Interviewer: The starting design is a nanobody against a PUA domain-containing protein.

The target: MMSKDWSIRKRRPVRRKHIAPLLKALEQSLGIDLSVDGAFLEMAEYGPWQMVFVNKVAIAIEVKNDDNERFAFLTLRGFLEHNDAAKWVEVDHGAIPFLMNGADCMVAGVQAADETIEKGELVWIRDMTHKKPLAIGWSIMAGSEMAEASKGKGIKTLHWFGDELWEMES

The nanobody: QVQLQESGGGLVQAGGSLRLSCTTSGFTFSIYAVSWFRQAPGEEREFVGRITASYGDTRYADSVKGRFTISRDNAKNTFYLQMNSLKTEDTAVYYCAAVLYDGDYLYWGQGTQVTVSS

Predicted complex (target, then binder):
Amino acid sequence: MMSKDWSIRKRRPVRRKHIAPLLKALEQSLGIDLSVDGAFLEMAEYGPWQMVFVNKVAIAIEVKNDDNERFAFLTLRGFLEHNDAAKWVEVDHGAIPFLMNGADCMVAGVQAADETIEKGELVWIRDMTHKKPLAIGWSIMAGSEMAEASKGKGIKTLHWFGDELWEMES
Amino acid sequence: QVQLQESGGGLVQAGGSLRLSCTTSGFTFSIYAVSWFRQAPGEEREFVGRITASYGDTRYADSVKGRFTISRDNAKNTFYLQMNSLKTEDTAVYYCAAVLYDGDYLYWGQGTQVTVSS
Repeated sequence: MMSKDWSIRKRRPVRRKHIAPLLKALEQSLGIDLSVDGAFLEMAEYGPWQMVFVNKVAIAIEVKNDDNERFAFLTLRGFLEHNDAAKWVEVDHGAIPFLMNGADCMVAGVQAADETIEKGELVWIRDMTHKKPLAIGWSIMAGSEMAEASKGKGIKTLHWFGDELWEMES
Repeated sequence: QVQLQESGGGLVQAGGSLRLSCTTSGFTFSIYAVSWFRQAPGEEREFVGRITASYGDTRYADSVKGRFTISRDNAKNTFYLQMNSLKTEDTAVYYCAAVLYDGDYLYWGQGTQVTVSS
């Protein structure tokens, strides 16, 4: 995927019934408040990404799982504003360089995980010391299983610190 | 050619201490972490704890927290399990296992027997 020529395209207001239910489901899942009621909601394209703007801030994406079900999730910049969100996975210090190069999150690097995570959910990955967002992705296993596992992939990485989506507004 | 060898097992009285060693050799790539497991007769293999090779980050099973300590000596390619305040339920064969970060396979040692008598 070539990122050098990406730009924000087709930015337009979106009727609330299109995206607001996904954002409200996200709020409930993460235990956060995005102030969706009454918000000015927009969508745009950025490379392969369907961006979601809440009050003109690009804090979320729309994604699909393998069954073509639609979800909203925060970007890493969105998680900077919501660092108390649920569905977190913490990694040890050695995992950070791998994640920042876009590698999947292997369970060998997992220190702890939110026990409410179910297999197939979107999750965010943070460092164990400062809780700083590092990546987001699709969990391959339950959070309780991830913390106990010793080998294999735990999360299929979707978006990571320093990728083209992170660099969108640099 | 990759090898892990446990040592230090034996018979010990309840309340006593024992230190196991896991010596590693033959790795072309850096080991990411070493885990300790144990298996009592008729039981499934149980996670005991883990230490990362580079940063020394540790994690322990609840059943051993405060009693067991994992450490490493990278110069000797050796990982240690210090077991204190031993109980009869700690009786098991203890294994070390190594993993590479992107690996989907554990490299196992042969195990060492620990028997805790009352």

How does it sit?

Designer: All structures and binding effects here are computed estimates, untested by experiment. Numbering is sequential along each chain, not by an antibody scheme. The binder's CDR1 loop sets Tyr32 against target Asp92, Gly94, Ala108 and Gly109. CDR2 meets target Asp92, His93 and Gln111, and its Arg50 hydrogen-bonds to the target backbone at Ala108 and Val110. CDR3 covers a hydrophobic patch around target Phe98 and Met106.

Interviewer: The first candidate changes CDR3 aspartate 102 to methionine and leucine 106 to glutamate. What happens?

Designer: Asp102 only grazes target Met106, while Leu106 rests against target Ser150 and Lys151. The candidate ranks far worse, with no reliable placement on the target. Trading a nonpolar contact for a charge may hurt, but the two effects cannot be separated.

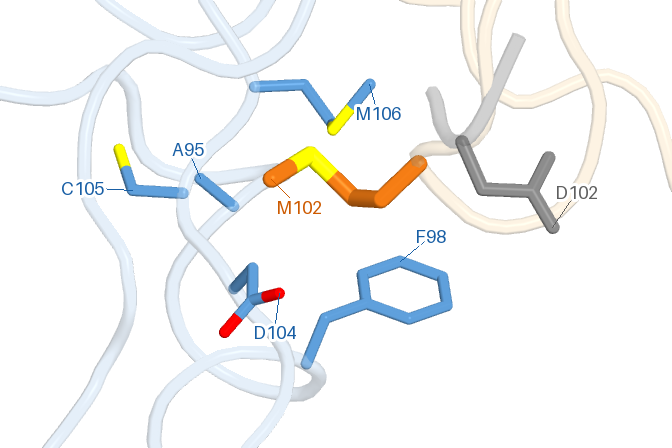
Aspartate 102 to methionine near target Phe98 and Met106, with the old side chain gray, the new one orange and target residues blue. These views use one predicted model apiece and draw its polar contacts as dashes; the discussion ignores those that don't recur across predictions.

Interviewer: What about threonine 58 to valine with arginine 59 to alanine, in CDR2?

Designer: The Thr58 backbone hydrogen-bonds to target Gln111. Arg59 touches that glutamine and bonds to the backbone of target Ala147. This pair ranks far worse, and its pose is uncertain. Valine retains the backbone groups, so losing the long arginine is a plausible cause, though unproven.

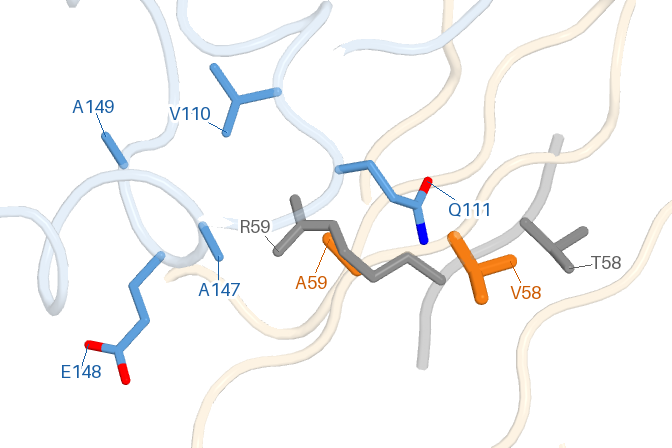
Threonine 58 to valine and arginine 59 to alanine, near target Gln111 and Ala147.

Interviewer: And binder tyrosine 55 to glutamine with arginine 59 to asparagine?

Designer: Tyr55 lies against target His93 and Gly94, while Arg59 spans target Gln111 and Ala147. The result ranks far worse. No dependable complex emerges, perhaps because both smaller polar replacements cover less surface.

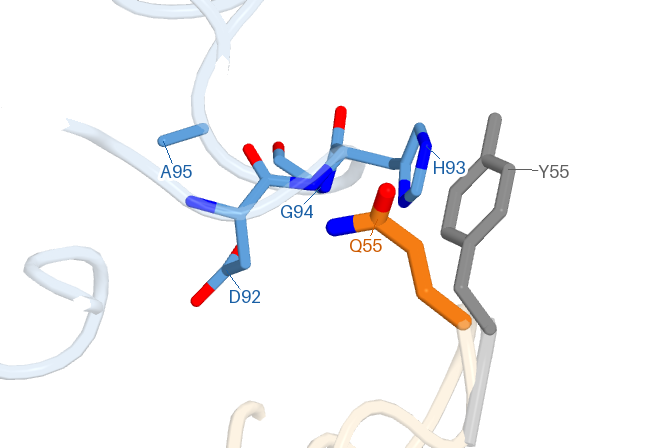
Tyrosine 55 to glutamine, overlaid on the earlier pose, near target His93 and Gly94.

Interviewer: How does CDR3 tyrosine 101 to phenylalanine fare?

Designer: Tyr101 contacts target Ala95, Phe98 and Met106, and hydrogen-bonds to the target backbone at Asp104 and Met106. Phenylalanine ranks far worse, leaving the pose unsettled. Only the hydroxyl is missing, which suggests that its hydrogen bonding anchors this version of the loop.

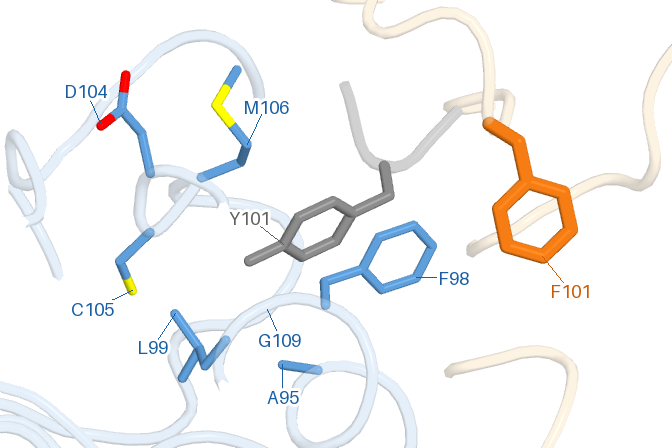
Tyrosine 101 to phenylalanine, overlaid on the earlier pose, near target Phe98, Asp104 and Met106.

Interviewer: And tyrosine 101 to leucine?

Designer: This replaces the whole ring on that patch, and it also ranks far worse. The binder has no trustworthy placement, so hydrophobicity alone seems insufficient at this position.

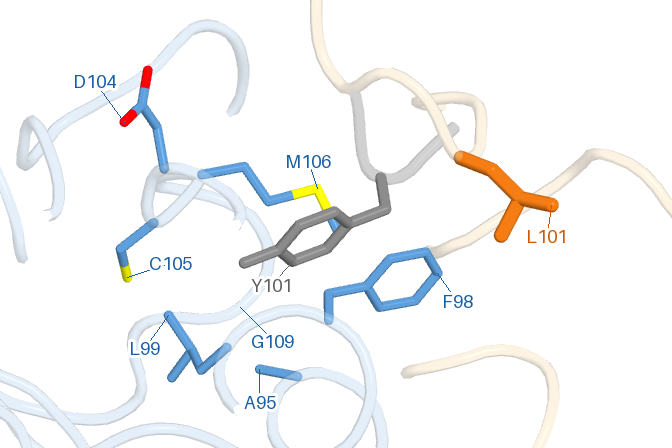
Tyrosine 101 to leucine, near target Ala95, Phe98 and Met106.

Interviewer: What does CDR1 phenylalanine 29 to serine do?

Designer: Phe29 makes no consistent contact with the target. The candidate ranks better and becomes the working design. Ser29 makes none either, so the contacts do not explain the gain.

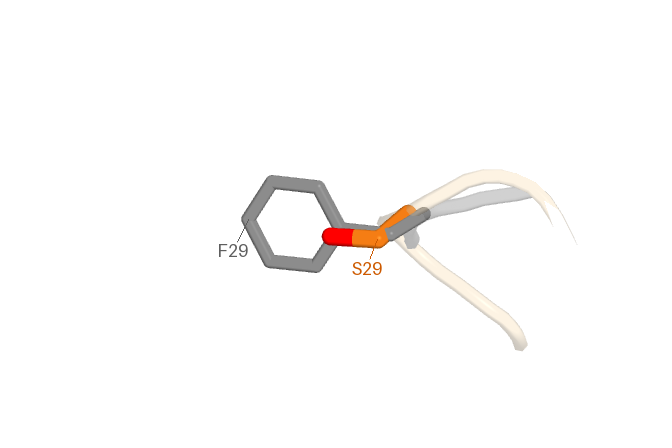
Phenylalanine 29 to serine, with no target residue close enough to draw.

Interviewer: With Ser29 carried forward, what about binder threonine 52 to asparagine plus aspartate 57 to histidine?

Designer: Both original residues touch target Asp92, despite the like charge on Asp57. Asp57 also meets target Met128 and hydrogen-bonds to the side chain and backbone of target His93. The pair ranks far worse. Asn52 gains a hydrogen bond to Asp92, and binder Phe37 and Arg59 gain packing against target Ser150 and Ala147, respectively. But His57 loses the bonds to His93, which may outweigh all of that.

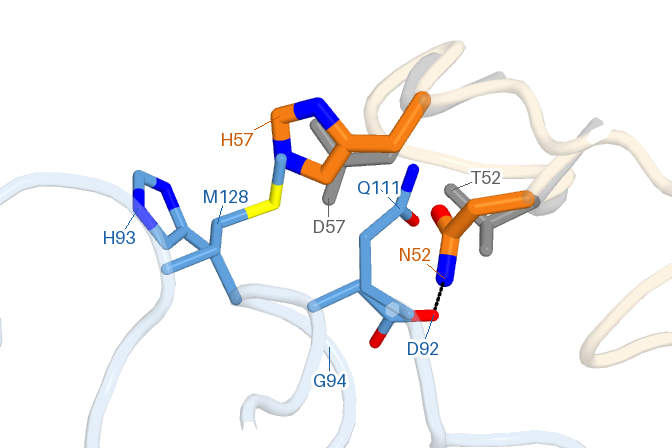
Threonine 52 to asparagine and aspartate 57 to histidine, near target Asp92, His93 and Met128.

Interviewer: How about CDR1 tyrosine 32 to aspartate?

Designer: Tyr32 lies across target Gly94, Ala108 and Gly109, hydrogen-bonding to target Asp92 and the Ala95 backbone. Aspartate ranks far worse and yields no convincing pose. It probably sacrifices the ring's packing while bringing a negative charge toward Asp92.

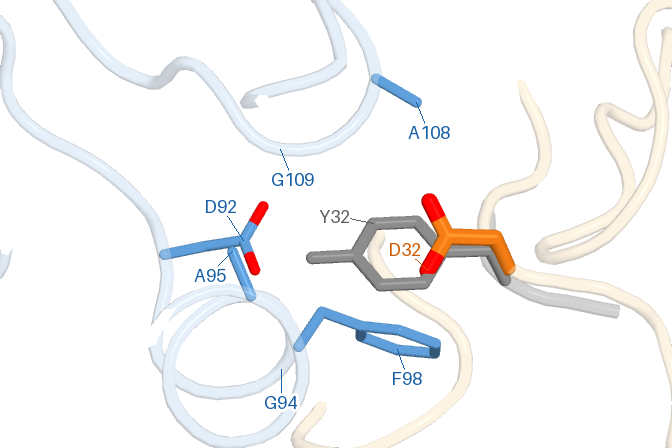
Tyrosine 32 to aspartate, overlaid on the earlier pose, near target Asp92, Gly94 and Ala95.

Interviewer: What happens with binder arginine 59 to leucine?

Designer: Arg59 still touches target Gln111 and bonds to the Ala147 backbone. Leucine ranks better and joins Ser29 in the working design. It nestles against target Ala147, whose backbone now bonds to binder Arg50. Framework Phe47 gains contact with target Glu148, although binder Thr58 loses its bond to Gln111. Leucine may supply nonpolar packing while Arg50 takes over the polar role.

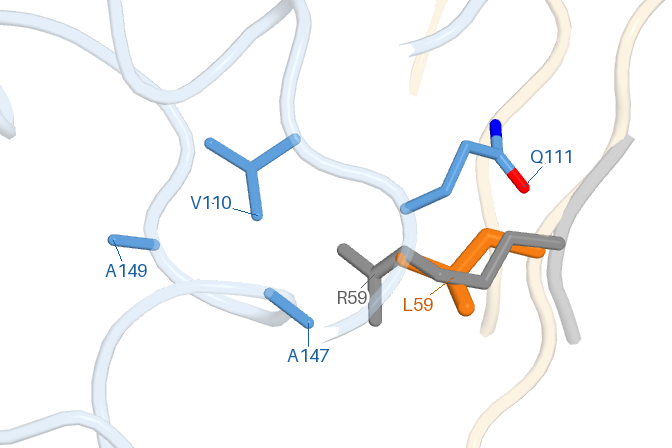
Arginine 59 to leucine, near target Gln111 and Ala147.

Interviewer: And CDR3 aspartate 104 to glutamate?

Designer: The binder's Asp104 just brushes target Lys151 and Gly152. Lengthening it gives a candidate that ranks far worse. Glu104 finds no lasting contact. Binder Trp108 reaches target Ser150, but binder Tyr32 and Thr52 lose packing against target Asp92, as does binder Asp57 against target His93. The extra carbon may shift how the whole nanobody sits.

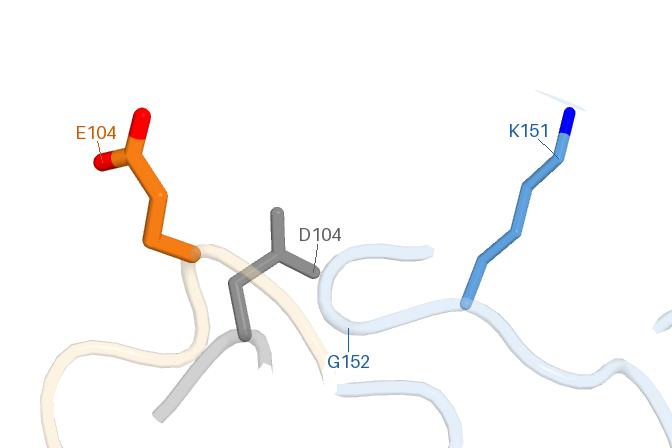
Aspartate 104 to glutamate, near target Lys151 and Gly152.

Interviewer: What about binder leucine 59 to glutamate?

Designer: Leu59 sits against target Ala147. With glutamate, the design ranks far worse and cannot be placed reliably. A carboxylate probably suits that nonpolar contact poorly, and nearby target Glu148 may repel it, a problem neither leucine nor arginine would have.

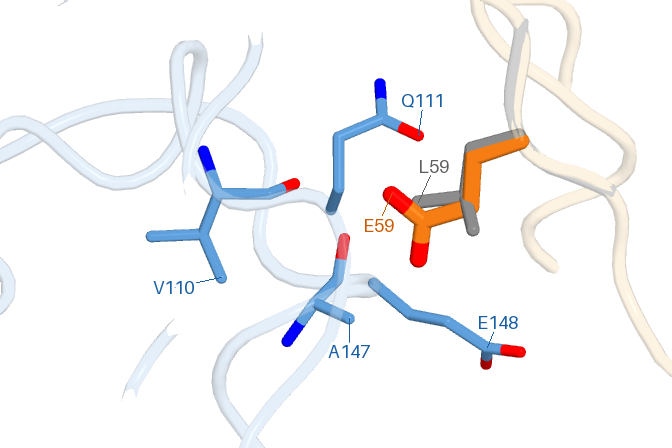
Leucine 59 to glutamate, overlaid on the earlier pose, near target Ala147 and Glu148.

Interviewer: How does binder aspartate 57 to serine compare?

Designer: Asp57 sits near the like charge of target Asp92 while bonding to target His93. Serine ranks far worse. It hydrogen-bonds to Asp92 but gives up His93, and binder Tyr32 loses its packing against Asp92. Holding the histidine seems to matter more than relieving the repulsion.

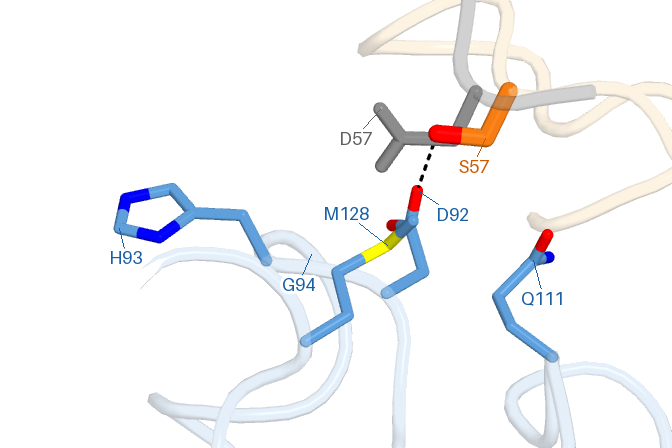
Aspartate 57 to serine, near target Asp92 and His93.

Interviewer: And aspartate 57 to tyrosine?

Designer: That swaps the short partner of target His93 for a large ring. It too ranks far worse, without a well-defined pose. Crowding is possible, but histidine and serine point to a shared explanation, the loss of aspartate's hydrogen bonds.

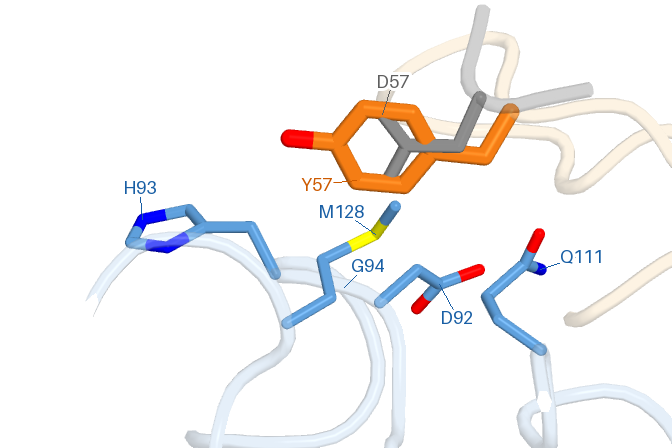
Aspartate 57 to tyrosine, near target Asp92, His93 and Met128.

Interviewer: What does binder tyrosine 55 to alanine do?

Designer: The ring covers target His93 and Gly94, and without it the candidate ranks far worse. Ala55 scarcely reaches His93, suggesting that a methyl group cannot replace a broad surface against this helix.

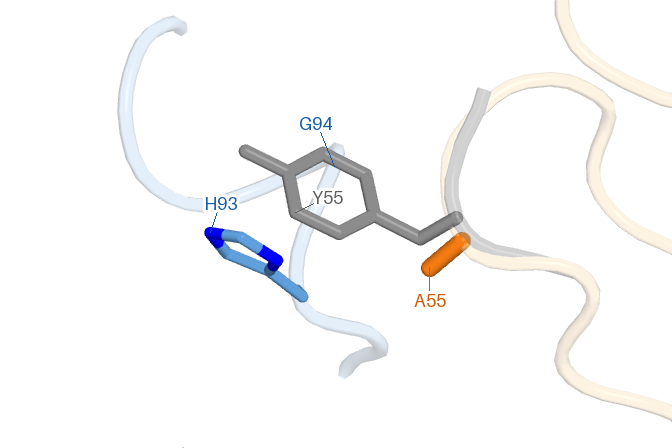
Tyrosine 55 to alanine, near target His93 and Gly94.

Interviewer: What about tyrosine 101 to arginine with aspartate 102 to phenylalanine, in CDR3?

Designer: Tyr101 occupies the hydrophobic patch and bonds to its backbone, while Asp102 skims target Met106. This candidate ranks better, and both mutations enter the working design. Arg101 has no persistent target contact, but Phe102 meets target Ala95, Phe98, Leu99, Ala103, Cys105 and Met106. Binder Leu59 also picks up target Gln111, while binder Tyr32 loses target Ala108 and Gly109, and binder Leu106 loses target Lys151. The new ring appears to take over the patch, which could make the tyrosine dispensable, though neither mutation can be credited alone.

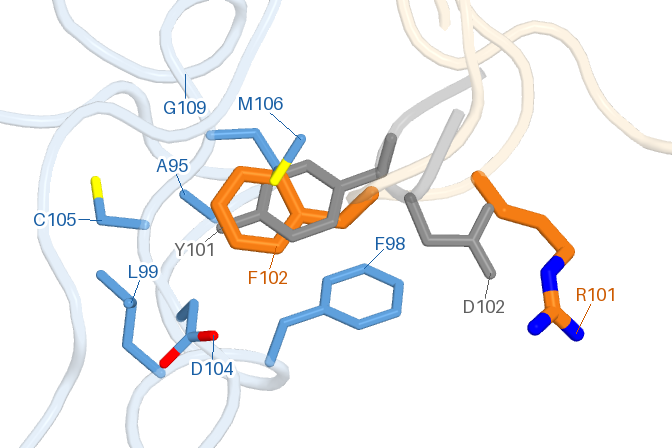
Tyrosine 101 to arginine and aspartate 102 to phenylalanine, near target Phe98, Leu99 and Met106.

Interviewer: And binder tyrosine 32 to arginine with phenylalanine 102 to glutamate?

Designer: Tyr32 now touches target Asp92, Gly94 and Phe98 and keeps its hydrogen bonds, while Phe102 fills the patch. The combination ranks far worse, and no credible pose remains. Charges likely make poor substitutes for rings on this largely nonpolar surface, but either mutation could be responsible.

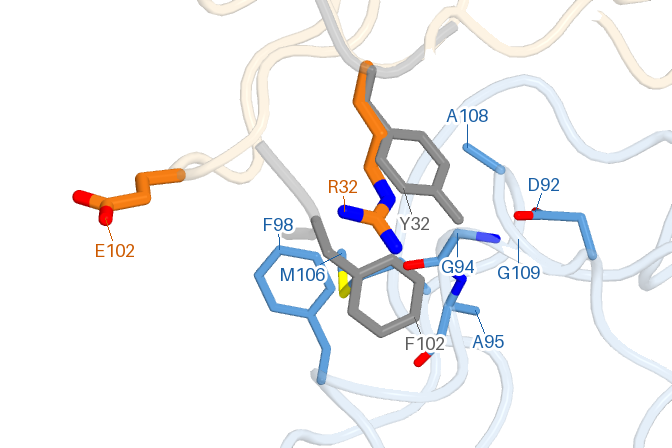
Tyrosine 32 to arginine and phenylalanine 102 to glutamate, overlaid on the earlier pose, near target Asp92, Phe98 and Met106.

Interviewer: Which design ranks best overall?

Designer: The one combining phenylalanine 29 to serine, arginine 59 to leucine, tyrosine 101 to arginine and aspartate 102 to phenylalanine. It ranks far better than the start, and its interface is predicted with confidence.

Its sequence: QVQLQESGGGLVQAGGSLRLSCTTSGFTSSIYAVSWFRQAPGEEREFVGRITASYGDTLYADSVKGRFTISRDNAKNTFYLQMNSLKTEDTAVYYCAAVLRFGDYLYWGQGTQVTVSS

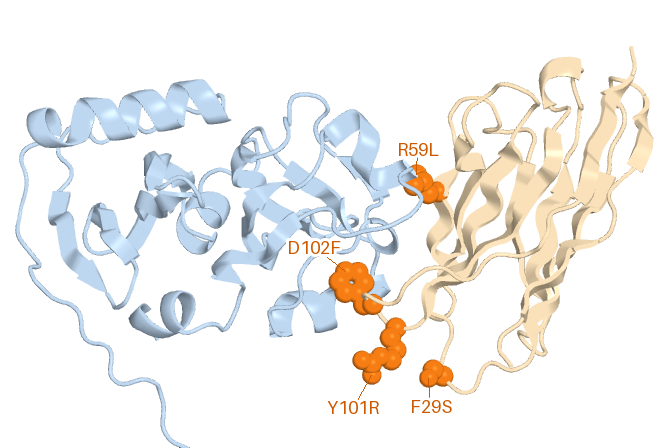
The whole final complex, with the target pale blue, the binder pale orange and side chains that differ from the start as orange spheres.

Interviewer: So what does this target want from a binder?

Designer: The predictions favor a CDR3 aromatic ring on the patch around target Phe98 and Met106, either Tyr101 with its hydroxyl or, better, Phe102 alongside Arg101. Around target Asp92, His93 and Gly94, they favor binder Tyr32 for packing and hydrogen bonds, Tyr55 for its broad ring and Asp57 for its hold on the histidine. Near target Ala147, they favor the binder's nonpolar Leu59, with Arg50 bonding to the target backbone. Framework Phe37, Phe47 and Trp108 add aromatic contacts around target Glu148 and Ser150.

They argue against acidic residues at binder positions 32 and 59, shrinking Tyr55, and replacing Asp57 merely because a like charge is close. Even conservative mutations deserve caution, since lengthening the binder's Asp104 is predicted to disturb contacts across the site.